Mutations in a minibinder directed at a WD40 repeat protein

The target, a WD40 repeat domain-containing protein from Planctomycetota, is represented by this sequence: MAKGKLVQELKEPHSDTVFGLQFSPDSTQLASCAADKLVRVWDVESGREIRKFEGHTHHVLDVAWKPDGKQLVSAGADNVLKVWDMASGEQVRTIPAHSKQVTSLRFQGTSVNVVSCGGDAQVKMFNVDNGGNVRNFPNQGDFQYSVSLPKDGSLVAAGGQDSVIRIWGTNDGQLKKQITPPGPPVTAQAKAN

The starting design is a 63-residue minibinder: MSELERAKEALKELEEEGKKPPETIRVGMMKIRFNEPKNEKQLERQLKVTKKILKMMIKELEQ

Folding the sequences together gives this model.
């Protein structure tokens, strides 16, 4: 009963496709993002909506909790990242991260740095507390679908339309490896579906 | 593999005992991301809700 309410609310309140769900660091909340341009937060135990964040002007393609659980970052097909505050319920920041859709984002470990990728083939890192562009990861590829980092945040992996997985050192931005589309053994988290 | 088959496979994997959930589950265009559980309570909470979501998706897809 409470279970059906959670799934029903995600479907019903989001009037279109849900692209992403992520549990908060303490697993008590669930953030969602969807084609209806909204980011929502749900209380896991009760299944009730806690927050509804409006501001994106296109599909919201990914969402992630800041490691402290107090803020969220969302990636939009409107080319931006947005930072949202749970306590105030308001948008904190818009980061003009990409020149096309922002398709994926992941935090570097427990830091305030987020790595994003997008339809402009770019892979970039931003400090979400001040909006600063920390580093770019040079990419000779095309449209990027996904970015991932290991738990220690030491590497950035990205995959895109050319089916090449590229891996950079996070702190030096240097390309370390490229993996062409192979069989199953993958060294980067991004392709470990 | 169809979206229905992917959802059923994901649910089956989550029901295997002693296995940690994957970092991400993808079903169609939807991604579900887990956090590394710090204790058994966090693990159970994440698994319980995710299984419910998958079961509801399966029910809807079978219509």
């Amino acid at each position: 009963m409470a279970k059906g309410k959670l799934v029903q609310e995600l479907k019903e309140p989001h009037s279109d496709t849900v692209f992403g769900l992520q549990f908060s660091p303490d697993s008590t909340q669930l953030a969602s993002c969807a084609a209806d341009k909204l980011v929502r937060v749900w209380d896991v135990e009760s299944g009730r909506e806690i927050r509804k964040f409006e501001g994106h002007t296109h599909h919201v393609l990914d969402v992630a909790w800041k490691p402290d659980g107090k803020q969220l970052v969302s990636a939009g097909a409107d080319n931006v990242l947005k930072v949202w505050d749970m306590a105030s319920g308001e948008q904190v920041r818009t980061i003009p991260a990409h020149s096309k859709q922002v398709t994926s984002l992941r935090f570097q470990g427990t830091s305030v740095n987020v790595v994003s990728c997008g339809g402009d083939a770019q892979v970039k890192m931003f400090n979400v507390d001040n909006g600063g562009n920390v580093r770019n990861f040079p990419n000779q590829g095309d449209f990027q679908y996904s970015v991932s980092l290991p738990k220690d945040g030491s590497l950035v992996a990205a995959g895109g339309q050319d089916s090449v997985i590229r891996i950079w050192g996070t702190n030096d931005g240097q390309l370390k490896k490229q993996i062409t589309p192979p069989g199953p053994p993958v060294t980067a988290q991004a392709k470990a579906n | 593999m169809s979206e229905l088959e992917r959802a059923k496979e994901a649910l089956k994997e989550l029901e295997e005992e002693g296995k940690k959930p994957p970092e991400t589950i993808r079903v169609g265009m939807m991604k579900i991301r887990f956090n590394e559980p710090k204790n058994e309570k966090q693990l159970e909470r994440q698994l319980k809700v995710t299984k419910k979501i998958l079961k509801m998706m399966i029910k809807e897809l079978e219509q």

The site centres on the target strand running from F19 to F23. The binder's second strand pairs with it through backbone hydrogen bonds, while binder K31 and R33 form salt bridges to target D62. The binder's second helix lies across target F23, V44 and the loop containing D26 and S27, continuing toward target V7 and K11.

All structures and effects described here come from computation, not measurement. Each candidate is made from, and compared with, the best design so far, called the working design.

1. Q42->M, in the second helix, is predicted to be beneficial. Methionine rests against target D26 and S27 just as glutamine does, and binder I53 gains contact with target L10. A less polar side chain may be easier to bury against this loop. The mutation is carried forward.

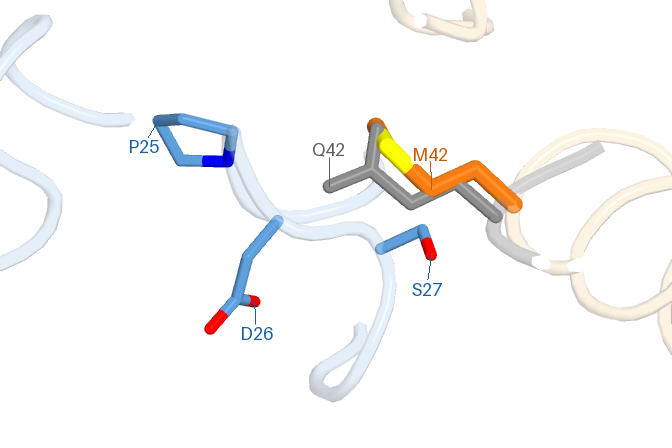
Q42->M beside target P25, D26 and S27, with the old side chain in gray, the new one in orange and target residues in blue. Each close-up shows one of several predicted models, with close polar atoms joined by dashes; some don't hold up in repeat predictions, and the text doesn't count them.

2. F34->W with E36->R, in the loop after the second strand, is predicted to be strongly deleterious. Beforehand, F34 touches target F23 and E36 forms a salt bridge with target K151; afterwards, the binder cannot be placed reliably. Added bulk, a positive charge facing lysine, or both could be responsible. The pair is discarded.

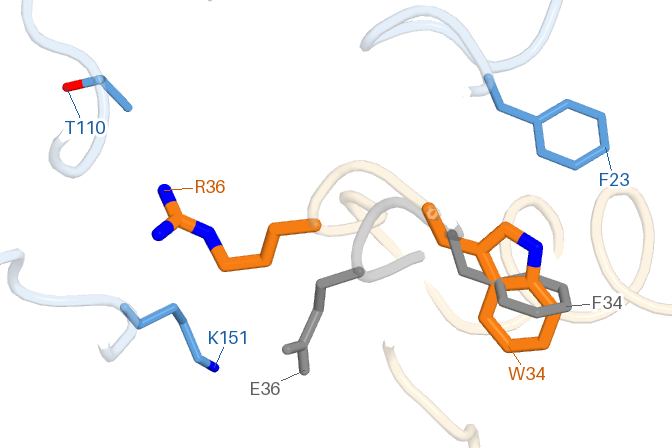
F34->W and E36->R, shown with target F23, T110 and K151.

3. Combining Q46->T and E60->L in the second helix gives a strongly deleterious prediction. Threonine keeps glutamine's contact with target F23 but not with S27, and binder R45 loses its hydrogen bond to that serine. L60 still touches target K11. Weakened contact with the target loop is a plausible cause, although leucine may also contribute. Neither is kept.

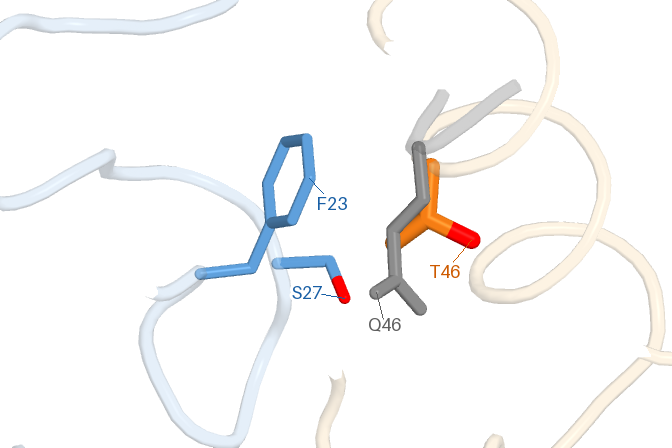
Q46->T near target F23 and S27.

4. The second-helix mutations R45->L and M56->L are together predicted to be deleterious. R45 hydrogen-bonds to target S27 and the D26 backbone while lying against S27, T28 and V44; leucine retains only the V44 contact. L56 loses methionine's contact with target V7, and binder I53 leaves target L10. A new hydrogen bond from binder Q46 to target S27 apparently does not compensate, and the working design stands.

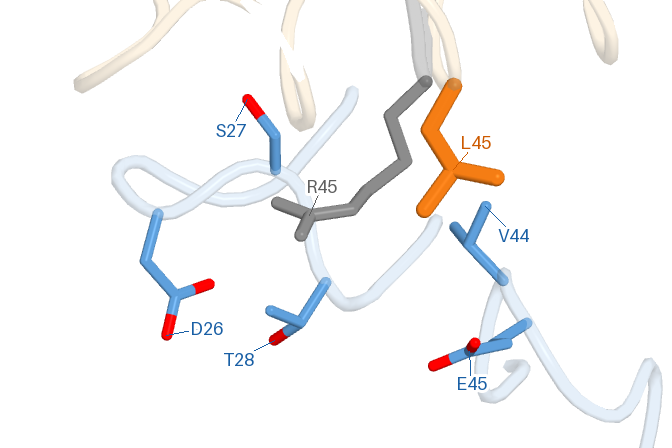
R45->L with target D26, S27, T28, V44 and E45.

5. For E23->W, in a loop, and M56->K, in the second helix, the predicted effect is beneficial. Position 23 has no persistent target contact in either the working design or this candidate, and lysine touches target V7 as methionine does. Binder N35 gains packing against target F23 and S24 but loses its hydrogen bond to the S24 backbone, while binder F34 leaves target F23. These shifts do not clearly explain the gain. Both mutations join the working design.

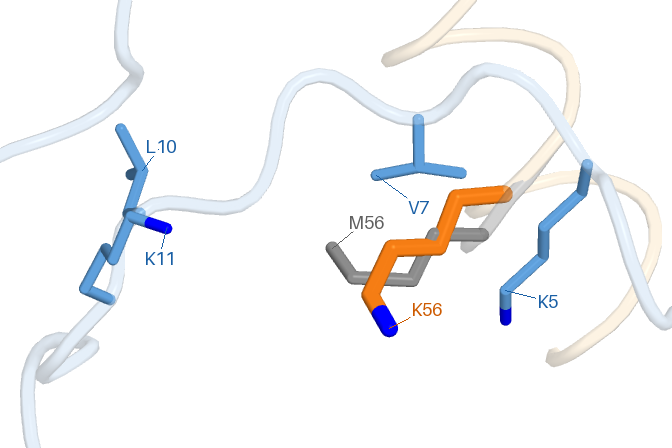
M56->K among target K5, V7, L10 and K11.

6. K31->R in the second strand, accompanied by R45->H in the second helix, is predicted to be highly deleterious. K31 pairs with the backbone of target F19 and L21 and bridges to D62, while R45 grips the target's D26 to T28 loop. The candidate has no dependable binding arrangement. Arginine may fit poorly near target R106, or histidine may be too short to reach the loop. Both are dropped.

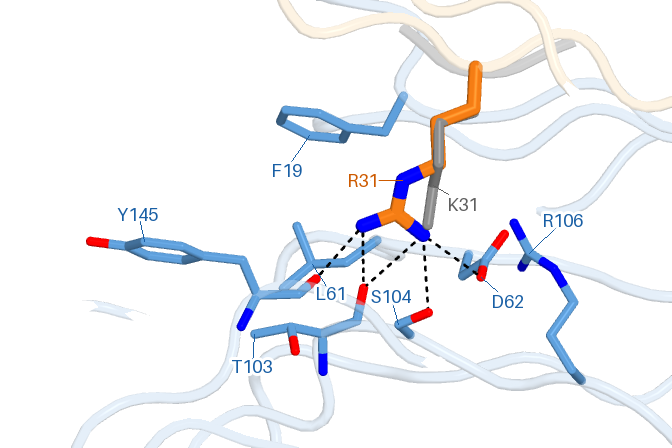
K31->R with target residues including F19, D62, T103 and R106.

7. E9->Q is predicted to be neutral. Neither side chain maintains contact with the target from this first-helix position, which probably explains why removing the charge matters little. Elsewhere, binder R26 gains a hydrogen bond to target S146 but approaches the like-charged R106. E9 is retained.

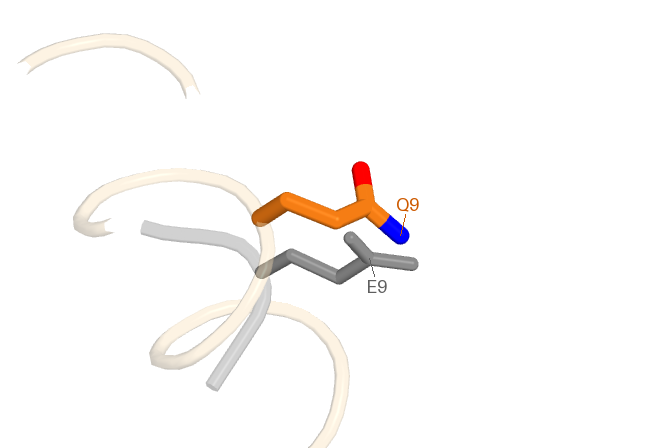
E9->Q, with no target residue near enough to be drawn.

8. The prediction for M29->Y, in the loop before the second strand, is neutral. Tyrosine takes over methionine's contact with target F19, and binder R26 gains a hydrogen bond to target S146. The target's ring seems to accept either a flexible or an aromatic partner. Methionine stays.

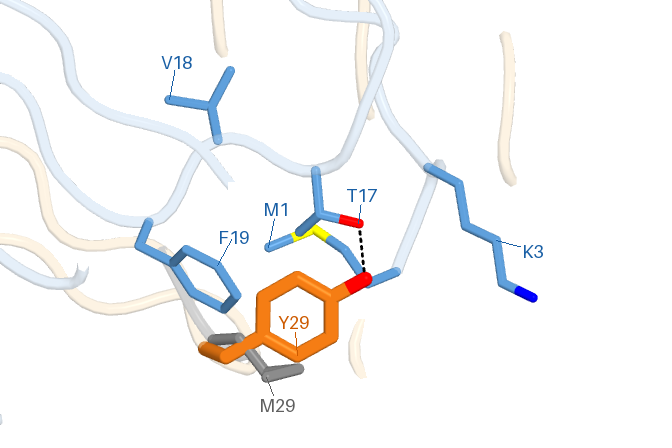
M29->Y near target T17, V18 and F19.

9. I32->L in the second strand and Q46->M in the second helix are jointly predicted to be strongly deleterious. Leucine keeps the contact with target L21 and adds F23, while methionine preserves those with target F23 and S27. Nearby, binder F34 regains target F23, and N35 trades packing there for a hydrogen bond to the target S24 backbone. Binder E36 and M42 lose packing against target K151 and D26, respectively. Crowding around target F23 is possible, but the contacts leave the size of the loss unexplained. The pair is set aside.

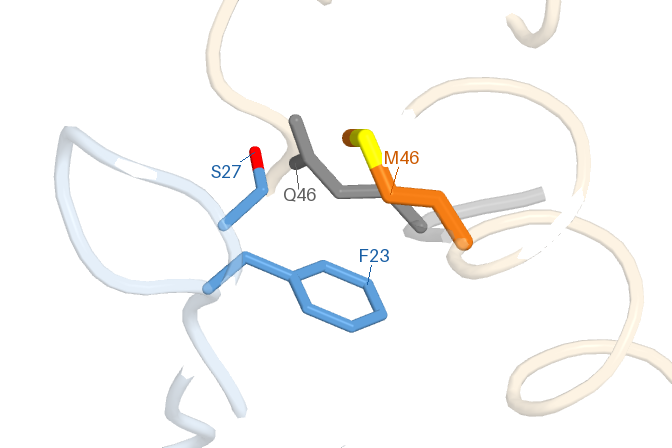
Q46->M beside target F23 and S27.

10. On its own, R33->S in the second strand is predicted to be severely deleterious. Serine preserves backbone pairing with target L21 and F23 and contact with Q22. It loses the salt bridge to target D62, the hydrogen bond to the V63 backbone and the packing against R106, and the binder shifts position. A long, positive side chain thus appears to anchor the strand despite the target's nearby arginine. R33 remains.

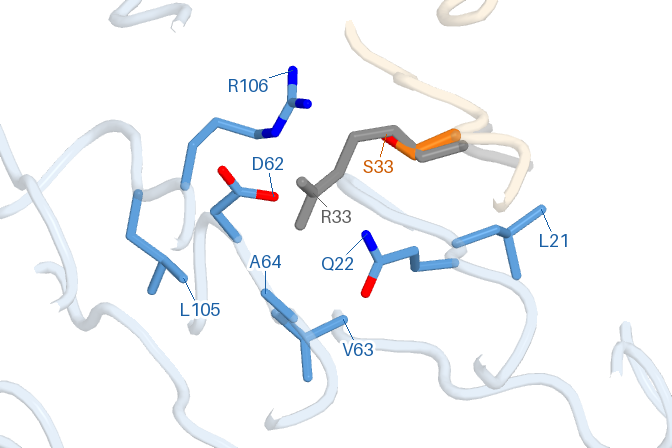
R33->S with target residues including Q22, D62, V63 and R106.

11. Restoring two starting residues in the second helix, through M42->Q and K56->M, is predicted to be deleterious. Position 42 still touches target D26 and S27, and position 56 still touches target V7, so the contacts offer no explanation. The result agrees with the preference for methionine at 42 in candidate 1, but does not isolate position 56. The working design is unchanged.

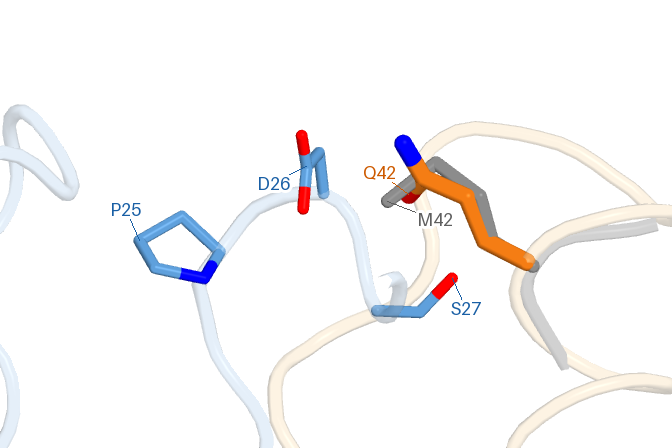
M42->Q beside target P25, D26 and S27.

12. A beneficial effect is predicted for R6->Q in the first helix with N35->A in the loop after the second strand. Position 6 has no lasting target contact in either form. Alanine gives up asparagine's hydrogen bond to the target F23 backbone and its contact with S24, but still rests against F23 and P25. Binder V49 gains target V44, while binder M30 loses target L21. A small nonpolar residue may sit more easily beside the proline, though the credit cannot be divided. Both mutations are adopted.

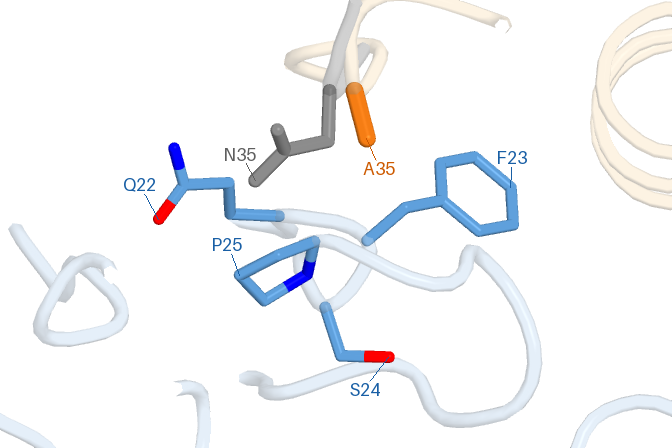
N35->A with target Q22, F23, S24 and P25.

13. K52->T, in the second helix, is predicted to be neutral. Neither the lysine of the working design nor threonine consistently reaches the target, so length and charge seem to matter little here. The mutation is not kept.

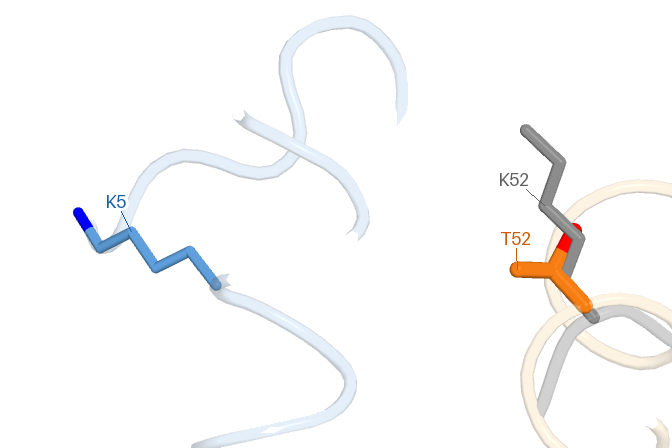
K52->T near target K5.

14. M30->E in the second strand with K52->Q in the second helix yields a deleterious prediction. Glutamate keeps the contact with target V18 and adds a salt bridge to K11, while glutamine newly touches target K3 and V7. Binder K56 also meets target K11, but binder K48 comes against the like-charged target K3, and binder V49 loses target V44. Placing a charge beside valine may cost more than the salt bridge returns, though the mutations are not tested separately. Both are discarded.

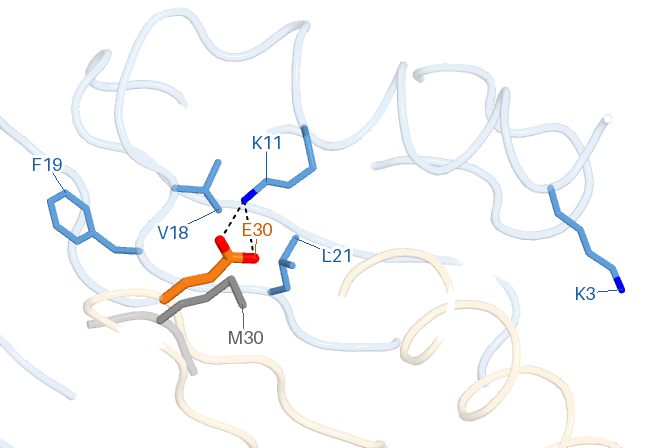
M30->E with target K3, K11, V18, F19 and L21.

15. R33->K in the second strand and L61->M in the second helix are predicted to be neutral together. Lysine preserves arginine's contacts, including the salt bridge to target D62, and adds a hydrogen bond to the target L105 backbone. Position 61 stays clear of the target. Binder T24 and K31 gain hydrogen bonds to target R106 and the T103 backbone, respectively. The contrast with serine suggests that position 33 needs reach and positive charge. The working design stands.

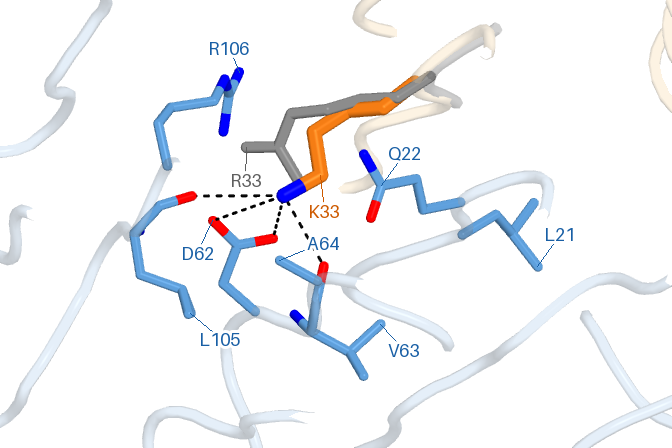
R33->K with target residues including D62, V63, L105 and R106.

16. The second-helix pair V49->A and K56->N has a neutral predicted effect. Alanine keeps valine's contact with target F23 but loses V44. K56 by now has no sustained contact, and asparagine only grazes target Q8 and E9. New contacts, from binder M30 to target L21 and binder R33 to the target L105 backbone, may offset the loss. Neither mutation is carried forward.

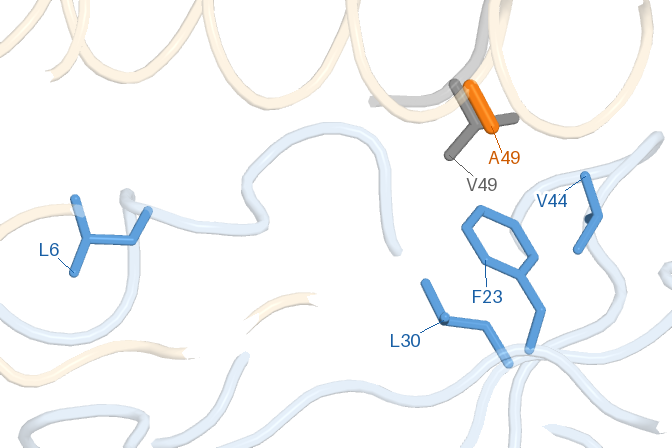
V49->A with target L6, F23, L30 and V44.

The best design overall is candidate 12, which carries R6->Q, E23->W, N35->A, Q42->M and M56->K. It has a confidently modelled interface and a large predicted advantage over the starting design.

Its sequence is: MSELEQAKEALKELEEEGKKPPWTIRVGMMKIRFAEPKNEKMLERQLKVTKKILKKMIKELEQ

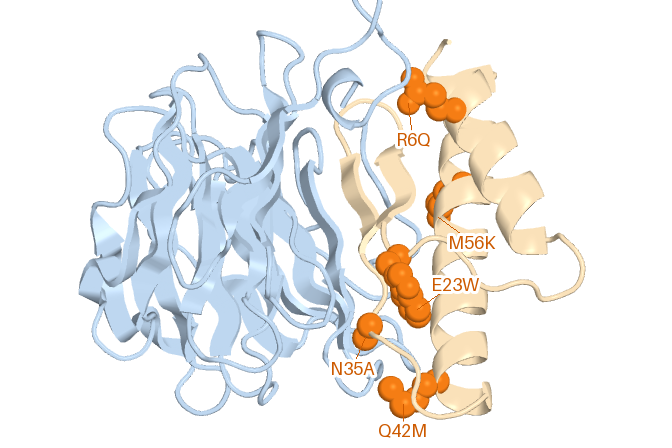
The final complex, with the target in pale blue, the binder in pale orange and side chains that differ from the start as orange spheres.

For this target, the predictions favor a binder whose residues 31 to 33 pair with the F19 to F23 strand, with lysine at 31 and arginine or lysine at 33 reaching target D62. Nonpolar side chains at binder 29, 30 and 32 cover target F19, V18 and L21, with tyrosine also tolerated at 29. In the following loop, the best design places alanine at 35 against target P25 and glutamate at 36 opposite target K151.

Along the helix, the predictions favor methionine at 42, arginine at 45 and glutamine at 46 against the target's D26 to T28 loop, with valine or alanine at 49 over target F23. The clearest change to avoid is shortening position 33 to serine. Replacing R45 or Q46, reversing the charge at 36, introducing one at 30, and altering K31, I32 or F34 are also suspect, although each is seen only alongside another mutation. Extra contacts alone do not ensure a better prediction.